# Exploring a minibinder's interface with an IraD/Gp25-like protein

The target is an IraD/Gp25-like domain-containing protein from Lachnospiraceae.

Target sequence: MAVVFVGFDYMNEEIVAEIKRNVTALLETPEGSCPGDRAYGISFDFVDMPINVAKNLAALSVIDKLEVYEPRVELKEITTETDLESGHLKNIYLIGPNKDYEETEADEE

Starting minibinder: PRRLSEAVRQIMFRALRDNQQVIDELAEALANSGDGGERAELARRLEYHRELREPMTAFVRDKLARQ

Backbone model:
Amino acid sequence: MAVVFVGFDYMNEEIVAEIKRNVTALLETPEGSCPGDRAYGISFDFVDMPINVAKNLAALSVIDKLEVYEPRVELKEITTETDLESGHLKNIYLIGPNKDYEETEADEE
Amino acid sequence: PRRLSEAVRQIMFRALRDNQQVIDELAEALANSGDGGERAELARRLEYHRELREPMTAFVRDKLARQ
């Protein structure tokens, strides 16, 4: 799983670094491997599947986990590229700011 | 309260649509297969993707309902 961060130019560099570290750790951690929080991380049960199937299942997991563990960001898009080193296809997950996180002007709901 | 962006909504619906497309393609391949070994693998993959429909649909429905 490869991740690209987009659209953070307006944010404080230290906050962006924190966000990138949190997201990277979350998405690189196998779900169930964290002793203090077994829900932390991403399930990798789909890694042996066709790339379009793996893409879709991973996307749903990423959406679910970002909402819980790093709500300041959201999944923006998924692209598929050839990994030049291996020659295999890989999915690239574009992560950007969650515009609704800090813009809740009134919690009227 | 968290509102789902249009980008996230499109990704979730695309996931549902793409899974159905794989089901349709596997069913067609199975209908045209004559090889016993190949048929068993196609049937296994078809059943796997059919079994995914309910949990994927439930996931999408639950995310939409939380708003």

Nothing here is measured; all structures and effects on binding are predicted.

## Variant 1

All told, the variant with binder changes V8→T and P55→A is predicted to bind more strongly than the starting design. In the binder's first helix, V8 rests against target I63 and E74. Threonine, similar in shape but more polar, keeps only the I63 contact. Position 55, in the second helix, makes no lasting contact either way, though removing a proline may steady that helix. Either change could be responsible, and both enter the baseline, the best design so far.

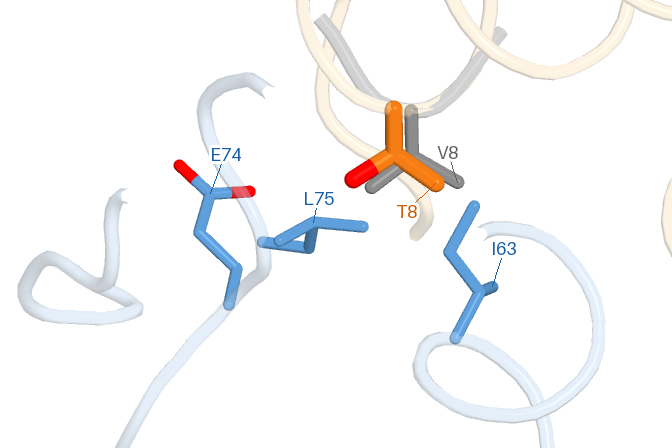
V8→T beside target I63, E74 and L75, with the old side chain gray, the new one orange and target residues blue. Here and below, any dashes link polar atoms that lie close in one sampled model; some don't hold up in repeat predictions, and the text doesn't count them.

## Variant 2

Our model suggests that I11→M, R14→M and A15→S together severely hinder recognition of the target. In the baseline, these first-helix residues cover a broad patch: I11 meets target I63, L75 and E77, R14 pairs with target E77, and A15 nestles against target N56 and L60. The variant cannot be reliably placed on the target, perhaps because it gives up a salt bridge while disturbing nonpolar packing. The baseline stands.

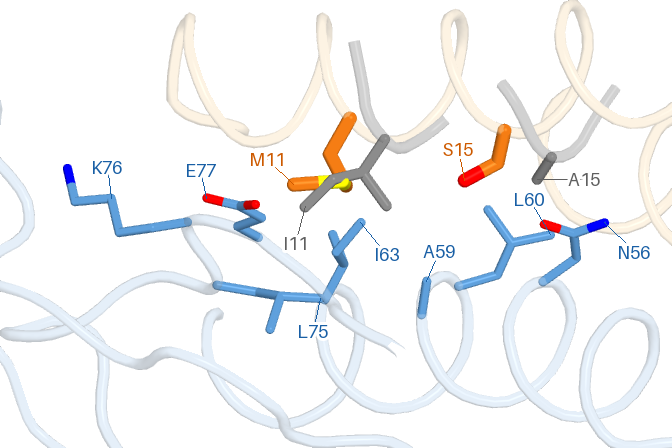
I11→M and A15→S near target N56, L60, I63, L75 and E77.

## Variant 3

With Q10→R and D18→E, the binder is expected to bind more tightly. Both changes add interactions along the first helix. Where Q10 has no regular partner, arginine forms a salt bridge with target E77 and a hydrogen bond to the backbone of target K76. Glutamate, one carbon longer than D18, keeps the hydrogen bond to target N56 and also reaches target K55. These complementary charges plausibly explain the gain, and both changes carry forward.

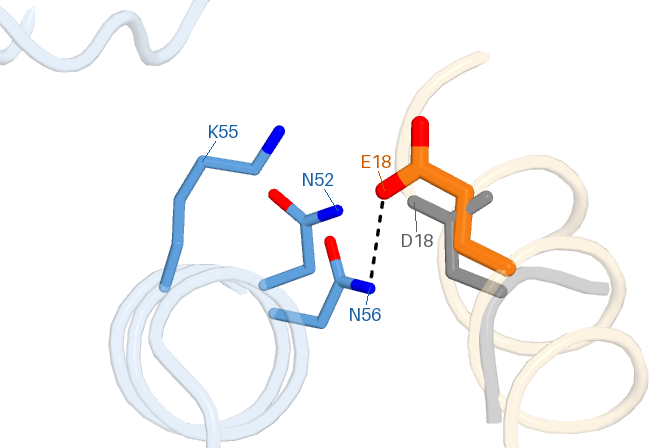
D18→E beside target N52, K55 and N56.

## Variant 4

The variant with M12→Y and E18→Q looks, in the prediction, like a far worse binder than the baseline. No dependable bound arrangement emerges. In the baseline's first helix, flexible M12 lies against target L60, where a rigid ring may fit poorly. Neutral glutamine also cannot reproduce E18's salt bridge with target K55. Neither change is kept.

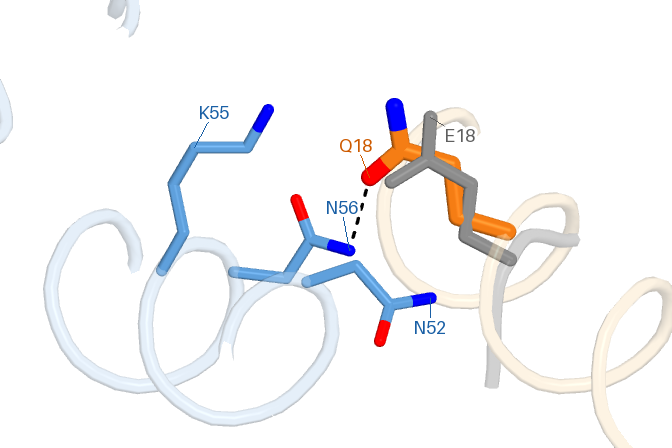
E18→Q with target N52, K55 and N56.

## Variant 5

Taken as a set, R10→H, H49→W and L52→M are predicted to make binding much weaker. Histidine at position 10 loses both of arginine's links, to target K76 and E77. On the second helix, H49 touches target P50 and V53, whereas the bulkier tryptophan retains only V53. M52 preserves the contact with target L57. The lost polar links are a plausible cause, though the effects cannot be separated. The baseline stays.

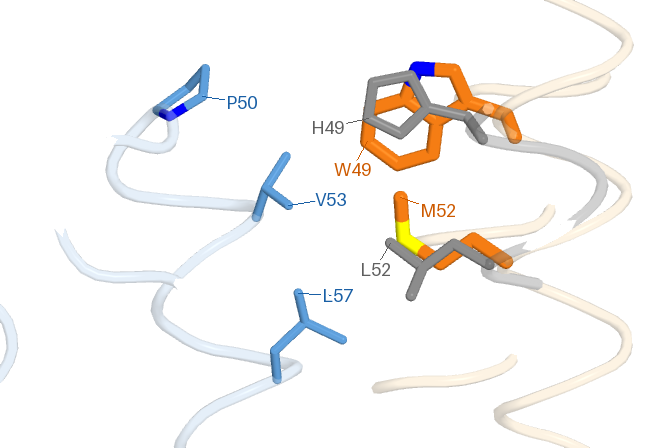
H49→W and L52→M near target P50, V53 and L57.

## Variant 6

All told, the variant with R2→N and E18→Q is computed to bind more weakly. Position 2, in the binder's opening loop, has no stable contact before or after. Q18 still hydrogen-bonds to target N56 but loses the salt bridge to target K55. Since glutamine nearly matches glutamate in size, the missing negative charge is the likelier explanation. Both changes are dropped.

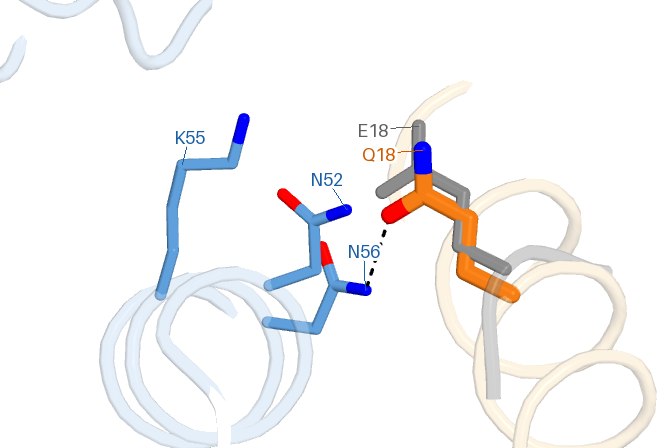
E18→Q alongside target N52, K55 and N56.

## Variant 7

Our model suggests that N19→W with H49→I greatly impairs recognition of the target. In the baseline, first-helix N19 only grazes target V53, while H49 sits against target P50 and V53. A large tryptophan might crowd this shared corner, but the variant yields no trustworthy complex in which to check that idea. The baseline is unchanged.

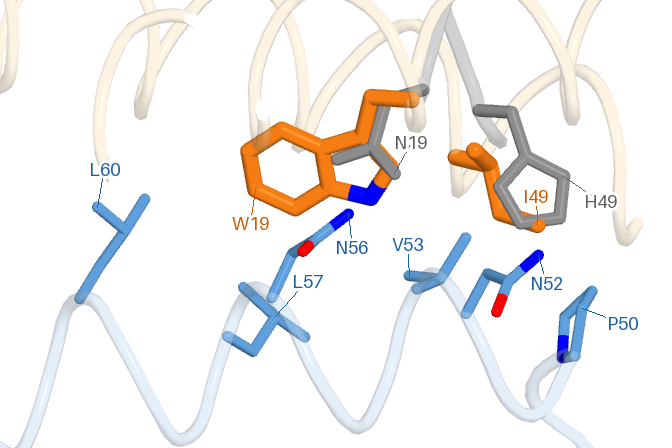
N19→W and H49→I near target P50, N52, V53, N56 and L57.

## Variant 8

With Y48→F and D62→R, tighter binding is expected. Both lie in the second helix. Y48 only brushes target M49, whereas phenylalanine, lacking the hydroxyl, settles against that nonpolar side chain. Position 62 has no persistent partner in either form, but swapping a negative charge for a positive one may suit the target's acidic D64 and E67. Binder R66 also gains a salt bridge to target E67. Both changes join the baseline.

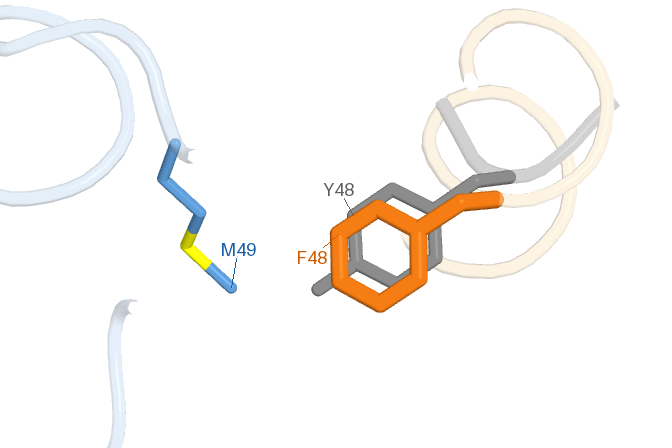
Y48→F beside target M49.

## Variant 9

The variant with P1→S, R9→K and L64→F looks like a better binder than the baseline when modelled. S1, at the tip of the opening loop, skims target E67, N98, D100 and T104, while helical positions 9 and 64 make no sustained contact.

The clearer differences lie elsewhere. Binder R3 gains packing with target D100, F59 reaches target I63, and R62 now pairs with target D64, although binder M12 and K63 lose some packing. The benefit may therefore be indirect. All three changes are retained.

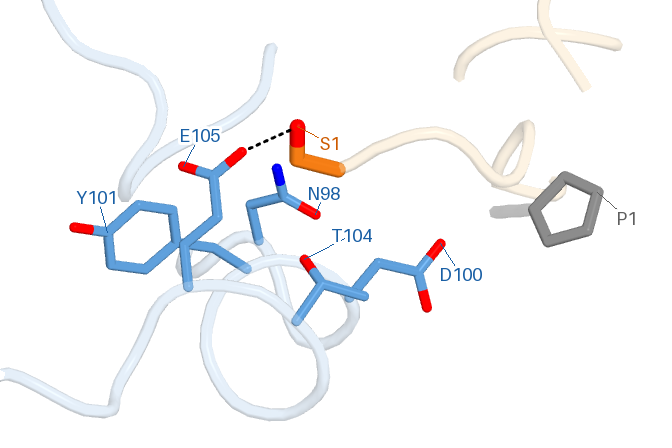
P1→S near target N98, D100 and T104, with the old binder overlaid on the new pose.

## Variant 10

Taken together, I11→L, R14→H and F48→L are predicted to loosen binding greatly. L11 still meets target I63 and L75, but the shorter, mostly neutral H14 loses the salt bridge to target E77 and hardly reaches target N56. L48 makes only glancing contact with target D48 and M49. The missing salt bridge is a reasonable suspect, though leucine's different branching at position 11 could also matter. None of these changes is kept.

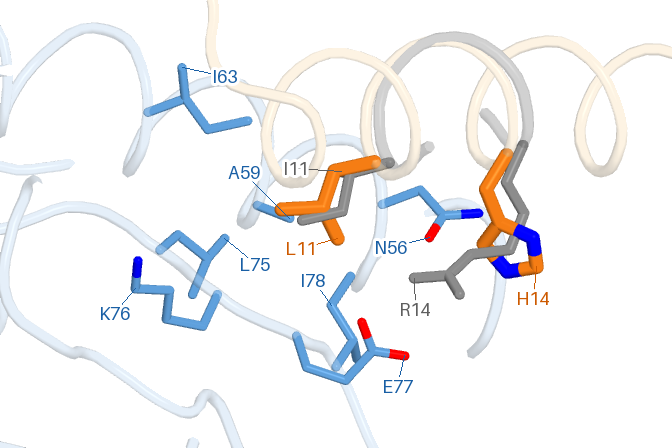
I11→L and R14→H among target N56, I63, L75 and E77.

## Variant 11

All told, the variant with R3→A and F59→V is predicted to bind far more weakly. Alanine gives up the loop's salt bridge and packing with target D100. On the second helix, the F59 ring spans target L60, I63 and D64, and the small valine holds none of them. Binder M12 and M56 gain contact with target L60, apparently without making up the loss. The baseline remains.

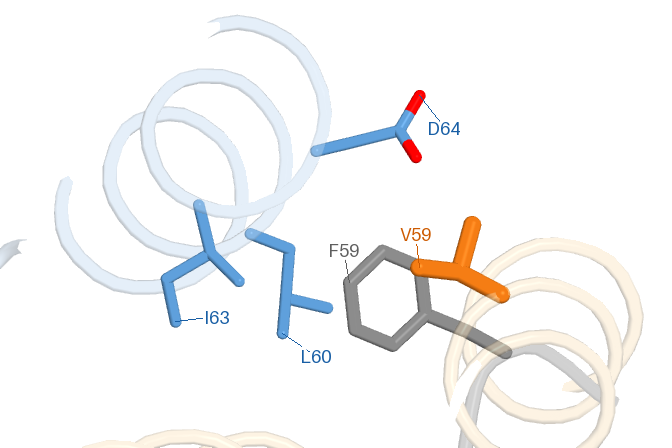
F59→V opposite target L60, I63 and D64.

## Variant 12

Our model suggests that M12→L with R66→V hinders recognition of the target. Leucine sits more fully against target L60 than methionine does, yet binder A15 loses that same partner and F59 loses target I63. One improved contact may thus come at its neighbors' expense. Near the end of the second helix, valine also removes the salt bridge to target E67. The variant is set aside.

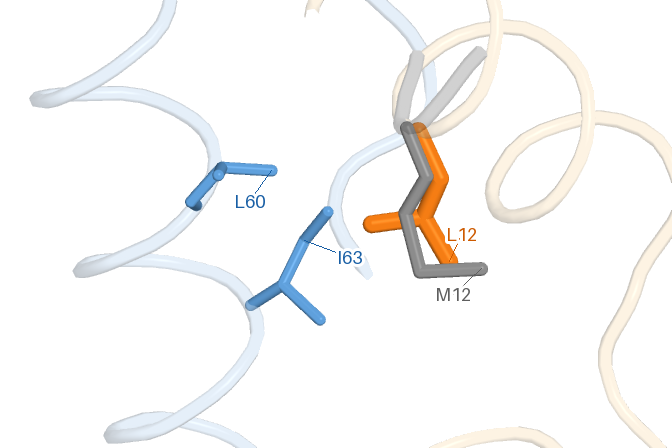
M12→L beside target L60 and I63.

## Variant 13

With R3→E, F48→V and R66→A, the binder is expected to hold the target more tightly. The contacts do not readily explain this. E3 and A66 give up salt bridges to target D100 and E67, respectively, and V48 only grazes target M49. The one gain is a hydrogen bond from binder R14 to target N56.

All three changes enter the baseline. Since R3 and R66 appear dispensable here, F59→V and M12→L become the stronger suspects in variants 11 and 12.

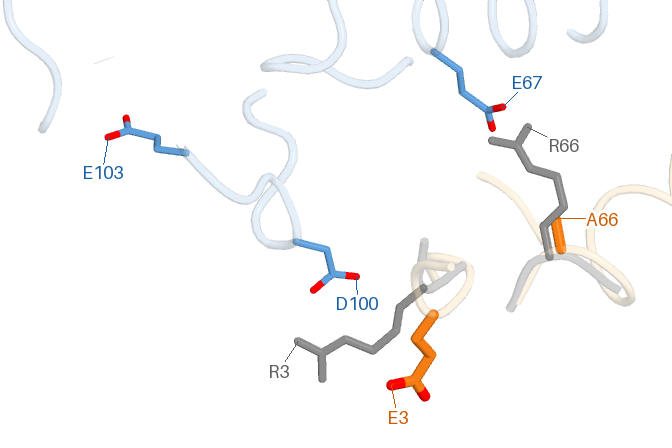
R3→E and R66→A with target E67, D100 and E103.

## Variant 14

The variant with M12→R, R14→Q and L52→R looks, as modelled, like a much poorer binder than the baseline. R12 gains salt bridges to target D64 and E67, but Q14 loses the one to target E77. R52 leaves the target's nonpolar M49 and L57 for its F46. The binder shifts, breaking the contacts of its S5, A7 and R10 with target E74 and K76. New salt bridges seem unable to offset this loosened grip on the target's strand, and the baseline holds.

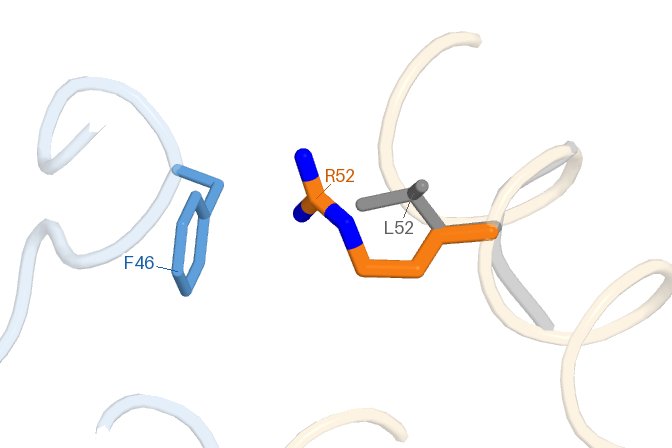
L52→R near target F46, with the old binder overlaid on the new pose.

## Variant 15

Taken as a pair, E3→K and H49→I are predicted to weaken binding. Position 3 still only brushes target D100, and isoleucine keeps histidine's partners, target P50 and V53. Elsewhere, binder R14 loses its hydrogen bond to target N56, while E18 regains a salt bridge to target K55 that has lapsed in the baseline. These mixed differences offer no clear cause. Neither change carries forward.

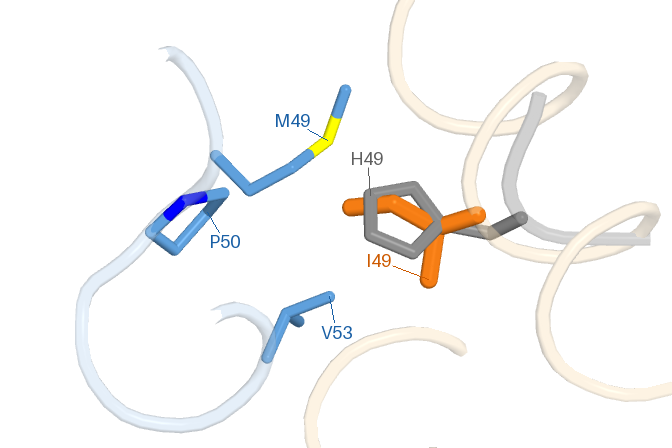
H49→I beside target M49, P50 and V53.

## Variant 16

All told, the variant with I11→V and L52→M is computed to bind much more weakly. V11 still touches target I63 and L75, and M52 even adds target V53 to its contacts with target M49 and L57, so the partners alone do not explain the drop. Valine may fill the space less completely, or flexible methionine may fit less snugly than leucine. Even conservative changes can be costly, and the baseline is retained.

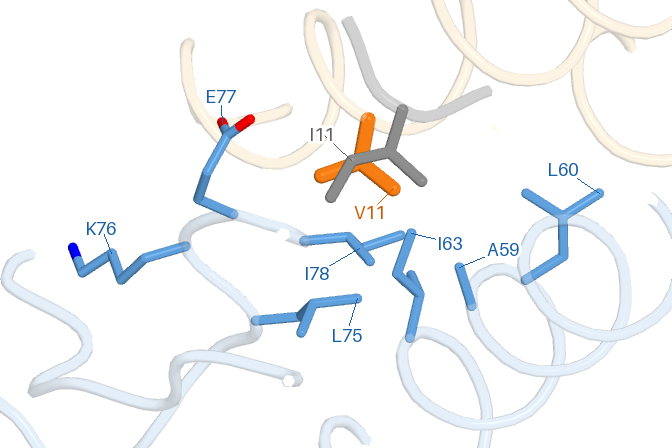
I11→V among target A59, L60, I63, L75 and I78.

## Variant 17

Our model suggests that I11→Y, V22→L and R62→Y sharply reduce recognition of the target. The large Y11 leaves target I63 and L75 for target A59 and I78, and hydrogen-bonds to target N56. First-helix L22 loses valine's contact with target P50, and Y62 cannot keep the salt bridge to target D64. The binder moves, possibly to accommodate the ring at position 11, and its R10 loses both links to the target's strand. These changes are discarded.

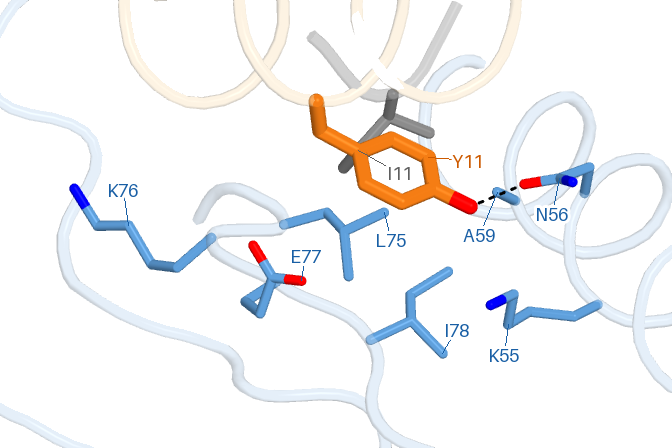
I11→Y near target N56, A59, L75 and I78.

## The final design

Variant 13 is the overall best, with a confidently modelled interface and far better predicted binding than the starting design. It carries P1→S, R3→E, V8→T, R9→K, Q10→R, D18→E, Y48→V, P55→A, D62→R, L64→F and R66→A.

Final sequence: SRELSEATKRIMFRALRENQQVIDELAEALANSGDGGERAELARRLEVHRELREAMTAFVRRKFAAQ

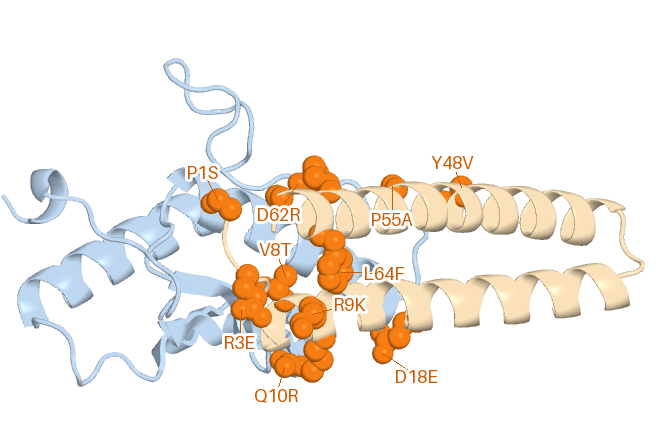
The final complex, with the target pale blue, the binder pale orange and side chains that differ from the start as orange spheres.

## What this target wants from a binder

Because every variant combines changes, preferences at single positions remain inferences.

The predictions favor a closely fitted nonpolar center. Binder I11 meets target I63 and L75, the small A15 lies against target N56 and L60, L52 covers target M49 and L57, and aromatic F59 spans target L60, I63 and D64. Beside this center, histidine is favored at binder position 49, against target P50 and V53.

Around it, the predictions favor long, charged side chains. Binder R10 and R14 both engage target E77, while E18 hydrogen-bonds to target N56 and pairs with target K55 in some models, though not the final one. Binder R62 and K63 complement target D64, with K63 also reaching target E67. By contrast, salt bridges from binder positions 3 and 66, and a ring at 48, appear optional.

The predictions argue against removing the charges at binder positions 10, 14 and 18, shrinking F59, or replacing M12 or H49. Above all, they favor preserving binder I11 and L52: every variant that alters either, however conservatively, is predicted to bind far more weakly.